User: A glutamate juts from a helix of nicotinamide-nucleotide amidase from Bacillota, beside a leucine and a valine. This site is the target for a 94-residue minibinder.

Target sequence: MISGQDEKSLGALIGEKLLVQGRTVACAESCTGGLLTSCLTDTPGSSAYVKGAVVSYTNEVKAGVLGVKQETLDSLGAVSEKTAVEMAEGVRKKLCSDYALSVTGNAGPGASEGKPVGLVFIGFASETSAFAKKFNFSGTRIEIKKTAVHEAMKLLNEELEK

Starting binder: MIYRAELEEYKRKGKKRMALVIYDEEGNILAVFRKGKLEIVLPNEEISEKNVKKLEKRIKRVVKRAKKKGYKRLNVSFEKKGNKLKVKIEEVKQ

What kind of evidence is there?

Reply: Every structure and outcome here is computed, and no binding has been measured. Each mutant is compared with the baseline, the best design so far.

User: What does Y10R/L42D do?

Reply: Predicted affinity falls sharply. In the baseline, binder Tyr10 lies against target Val20 and Gln21, and binder Leu42 against the target's Pro44–Gly45 loop. The mutant has no reliable pose. Charges probably suit these largely nonpolar contacts badly, though either mutation could be responsible.

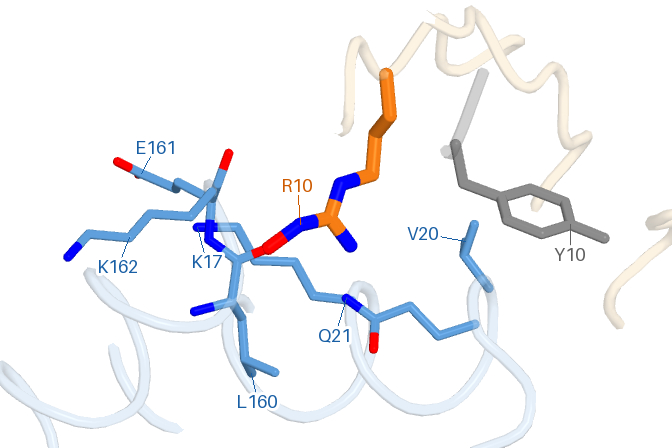
Y10R near target Val20 and Gln21, with the old side chain gray, the new one orange and target residues blue. These views use one predicted model apiece and draw its polar contacts as dashes; the text goes by what most predictions agree on, which may be fewer bonds.

User: And Y23H/V41F?

Reply: It is a much poorer predicted binder. Binder Tyr23 normally hydrogen-bonds to target Glu16, while binder Val41 nestles against target Leu19 and Gly45. Histidine may not reach, or phenylalanine may crowd the site, but the mutant's placement is too uncertain to tell.

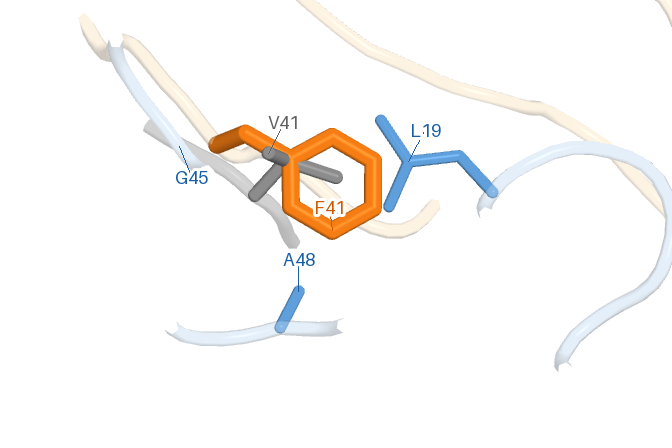
V41F with target Leu19, Gly45 and Ala48.

User: How about E8K/R58E?

Reply: This mutant comes out ahead in the prediction and becomes the baseline. Binder Glu8 sits close to target Glu16, like charge against like. Lysine forms a salt bridge there instead and also touches target Val20. Binder position 58, on a helix, has no lasting contact either way, so relieving the repulsion is the likelier cause. Binder Arg34 does lose touch with target Gln21.

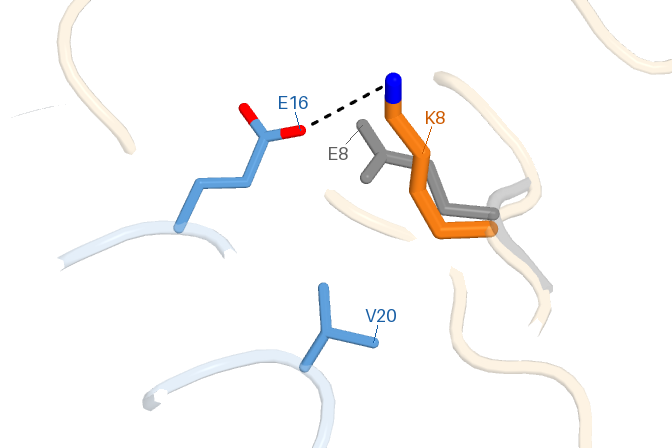
E8K with target Glu16 and Val20.

User: What happens with A19K/L42R?

Reply: It comes out far behind in the prediction. Binder Ala19, on the second strand, only grazes target Val20, and binder Leu42 covers the proline loop. Two long, charged side chains may fit poorly there, but no trustworthy pose shows how.

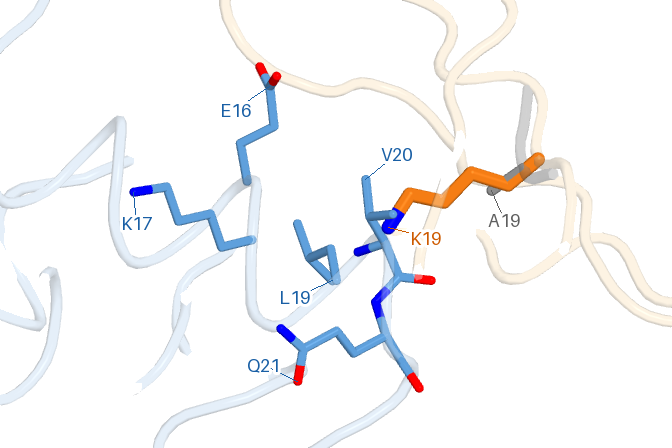
A19K laid onto the earlier design's pose, near target Leu19, Val20 and Gln21.

User: And E26H/R34K?

Reply: Predicted affinity falls. Binder Arg34, on the third strand, hydrogen-bonds to the backbone of target Leu19 and Val20 and rests on Gly22. Lysine merely leans on Val20, and binder Tyr10 and Val32 lose target Gln21 and Leu19, respectively. Binder His26 adds a backbone hydrogen bond to target Ser3, apparently too little to compensate. Arginine's forked tip is probably better at bridging neighboring carbonyls.

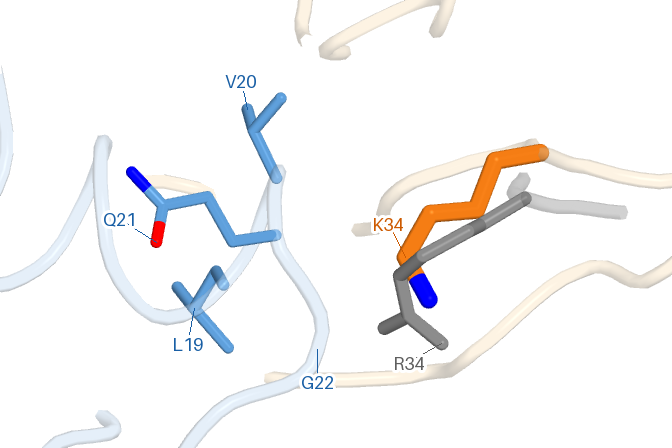
R34K with target Leu19, Val20, Gln21 and Gly22.

User: What about N28L/E39Q?

Reply: It is a better predicted binder, and the new baseline. Binder loop position 28 meets target Pro44 as either asparagine or leucine, though leucine may suit the nonpolar ring better. Binder position 39 sheds its charge but still just brushes target Leu19 and Ala48, and binder Ala19 settles against target Val20. Neither mutation can be credited alone.

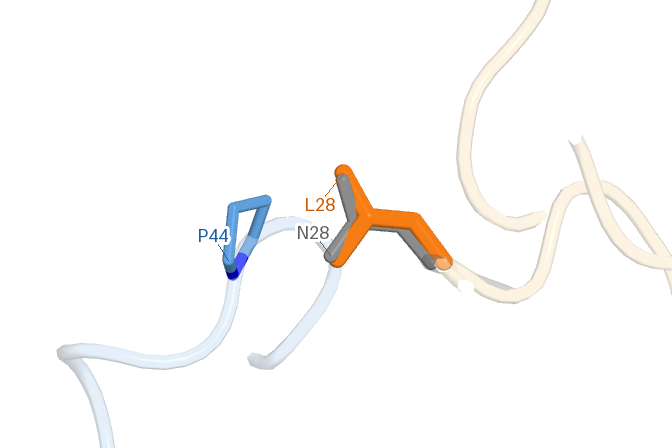
N28L with target Pro44.

User: How does Y23R/E26D fare?

Reply: Predicted affinity is about unchanged, so the baseline stays. Binder Arg23 trades tyrosine's hydrogen bond and packing with target Glu16 for a salt bridge, seemingly an even exchange. Binder Asp26 loses only a faint contact with target Gln5.

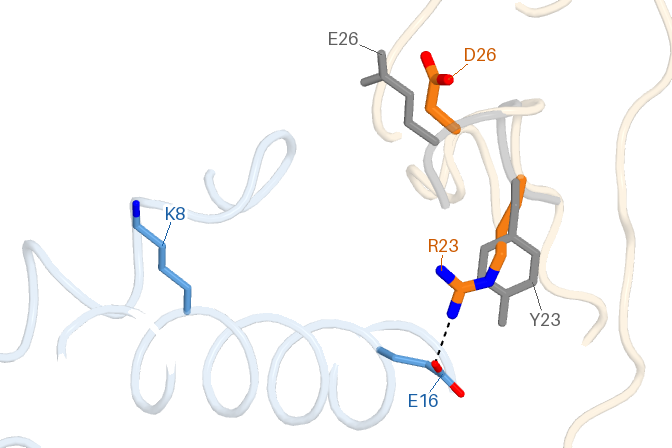
Y23R/E26D with target Lys8 and Glu16.

User: And E9W/Y10L?

Reply: The pair comes out behind in the prediction. Binder Glu9 skims target Val20, whereas tryptophan finds no stable contact. Binder Leu10 still meets target Val20 and Gln21, but binder Arg12 loses a hydrogen bond it makes in the baseline to the Gln21 backbone. Tyrosine's broad ring may seat this first strand better.

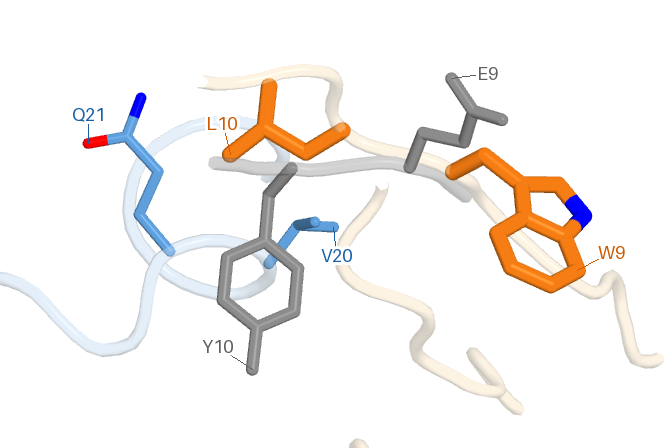
E9W/Y10L with target Val20 and Gln21.

User: What does K8S/L42Q do?

Reply: Predicted affinity falls steeply. Binder Ser8 keeps contact with target Val20 but gives up the salt bridge to Glu16. Binder Gln42 touches target Pro44 but no longer Gly45. Two parts of the interface are disturbed at once, and both losses may count.

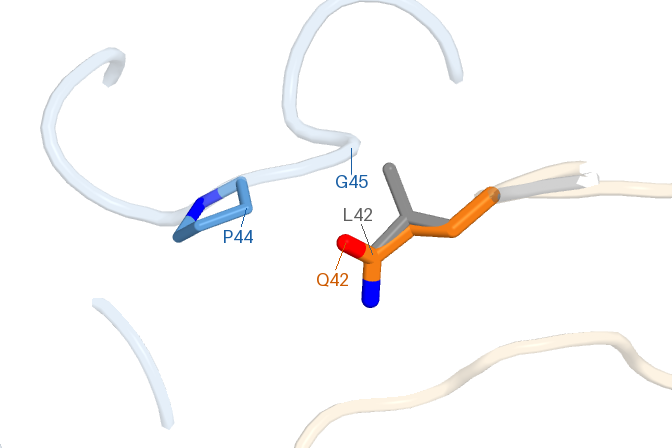
L42Q with target Pro44 and Gly45.

User: How about R12Y/E26D?

Reply: It comes out roughly level in the prediction, and is not kept. Binder Arg12 bonds to the backbone of target Gln21 but also sits near the positive target Arg23. Tyrosine has neither interaction, so gain and loss may cancel. Binder Asp26 again drops the slight contact with target Gln5.

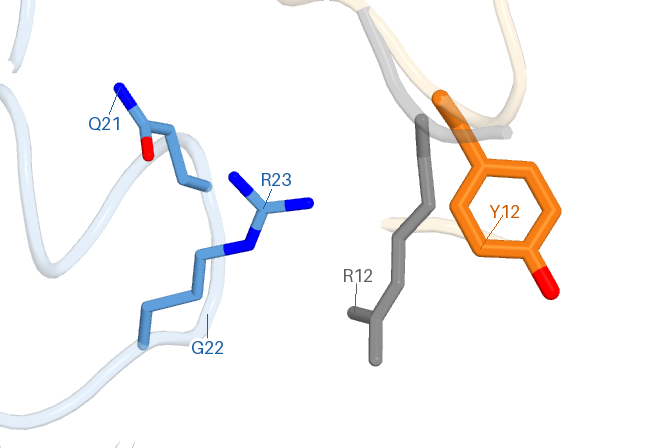
R12Y with target Gln21, Gly22 and Arg23.

User: And K8E/I29V?

Reply: This is a poorer predicted binder. Binder Glu8 replaces the salt bridge with a like charge beside target Glu16, and binder positions 8 and 19 both lose target Val20. In its loop, binder Val29 keeps isoleucine's partners, target Glu16 and Leu19. That points toward the charge reversal, although the smaller valine may contribute.

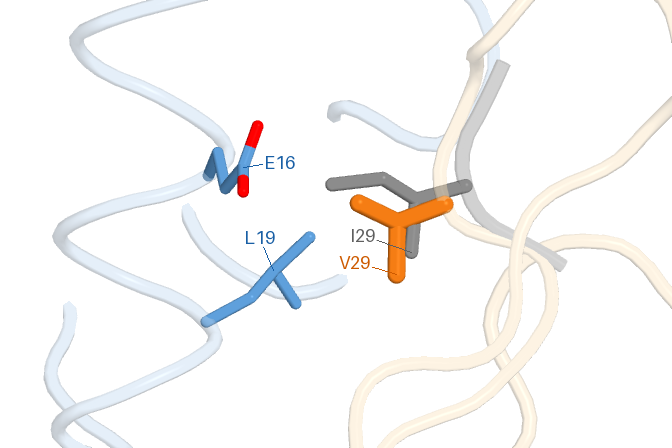
I29V with target Glu16 and Leu19.

User: What about R12Y/V32E?

Reply: It lands far behind in the prediction. Binder Val32 normally presses on target Leu19, and the mutant has no dependable pose. R12Y is tolerated alongside E26D, so the likely cause is V32E, which would put a carboxylate against a hydrophobic side chain.

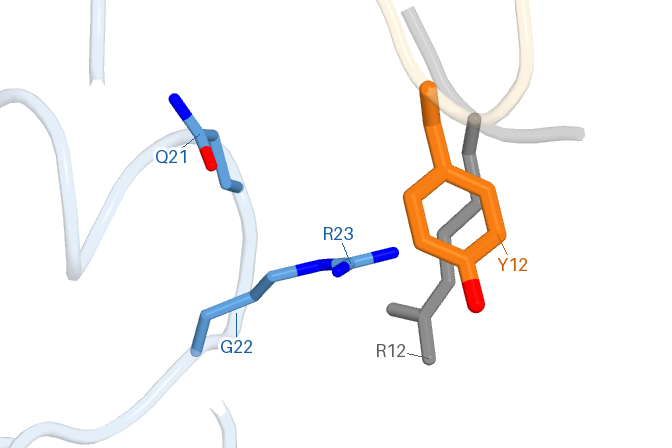
R12Y laid onto the earlier design's pose, with target Gln21, Gly22 and Arg23.

User: And Q39K/L42D?

Reply: Predicted affinity falls a long way. Binder Lys39 does more than glutamine, lying against target Ala48 and hydrogen-bonding to its backbone. Binder Asp42, however, leaves the Pro44–Gly45 loop. Binder Arg12 loses its bond to target Gln21, and binder Arg34 its bond to target Leu19, despite regaining contact with Gln21. Losing leucine's nonpolar cover probably outweighs the gains.

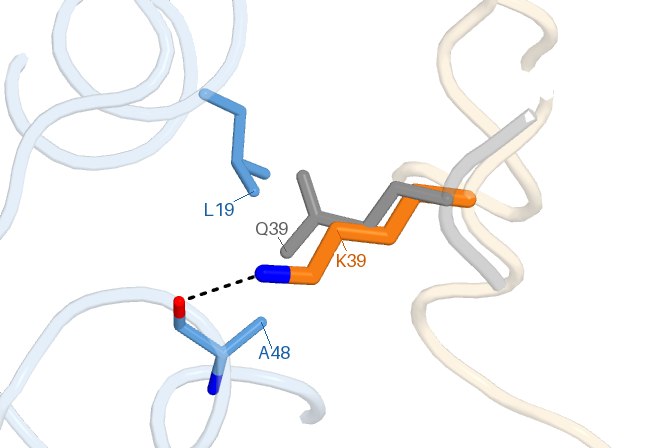
Q39K with target Leu19 and Ala48.

User: How does V32L/R34Q fare?

Reply: The mutant is a far poorer predicted binder. Binder Leu32 reaches target Val20 as well as Leu19, but binder Gln34 keeps only the backbone bond to Val20. Binder Lys8 shifts from target Val20 onto Glu16 and nears the target's own Lys8, while binder Tyr10 loses target Gln21. A bulkier residue at 32, a shorter one at 34, or both may unsettle the sheet.

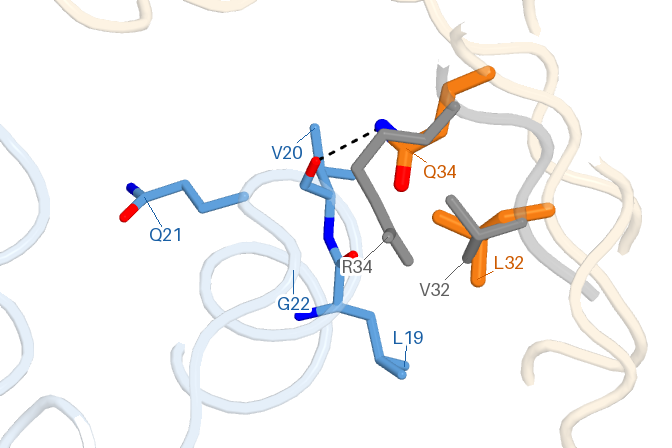
V32L/R34Q with target Leu19, Val20, Gln21 and Gly22.

User: And R34K/L42F?

Reply: Predicted affinity drops heavily. Of arginine's backbone bonds, binder Lys34 retains only the one to target Leu19. Binder Phe42 meets target Pro44 but misses Gly45. Binder Tyr10, Ala19 and Val32 also lose target Gln21, Val20 and Leu19, respectively. The fall exceeds that of E26H/R34K, suggesting that being hydrophobic is not enough at 42 and shape matters too.

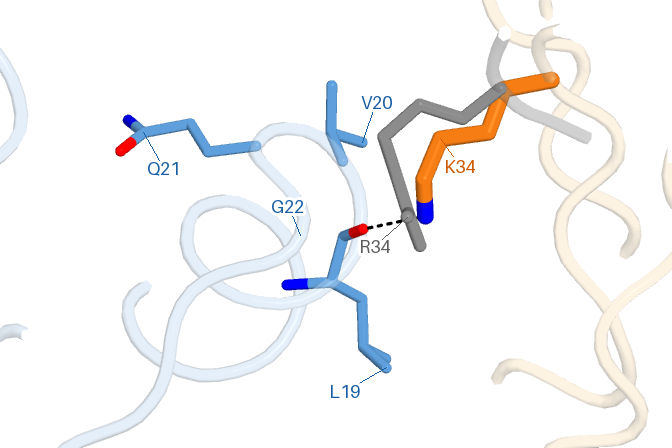
R34K with target Leu19, Val20, Gln21 and Gly22.

User: Which design is best overall?

Reply: The one carrying E8K/N28L/E39Q/R58E. It is a far better predicted binder than the start, with a confidently modelled interface.

Final binder: MIYRAELKEYKRKGKKRMALVIYDEEGLILAVFRKGKLQIVLPNEEISEKNVKKLEKEIKRVVKRAKKKGYKRLNVSFEKKGNKLKVKIEEVKQ

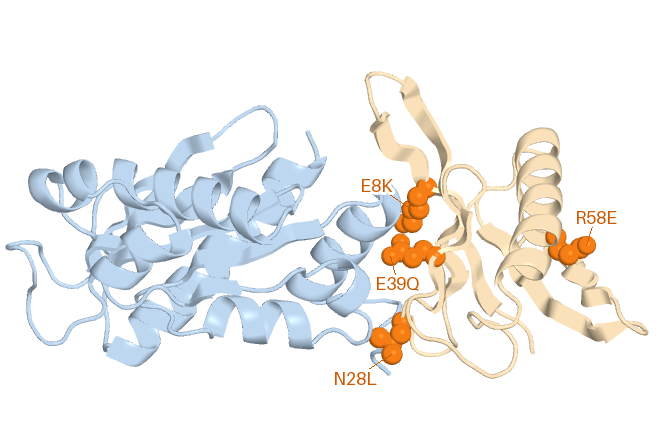
The final complex, target pale blue and binder pale orange, with side chains that differ from the start as orange spheres.

User: What does this target want from a binder?

Reply: The predictions favor polar partners around a snug hydrophobic center. Target Glu16 suits lysine at binder position 8 and either tyrosine or arginine at 23. The backbone of target Leu19 and Val20 suits arginine at 34, with lysine and glutamine appearing to be poor substitutes.

Binder Ile29, Val32 and Val41 surround target Leu19, Tyr10 and Ala19 cover target Val20, and leucines at 28 and 42 meet target Pro44. Every mutant that replaces Leu42 falls far behind in the prediction. Binder positions 12 and 26 look more tolerant.

Because the mutations come in pairs, individual roles are inferences. Still, the predictions argue against an acid at binder position 8, charges at 10, 19, 32 or 42, and extra bulk at 32, 41 or 42.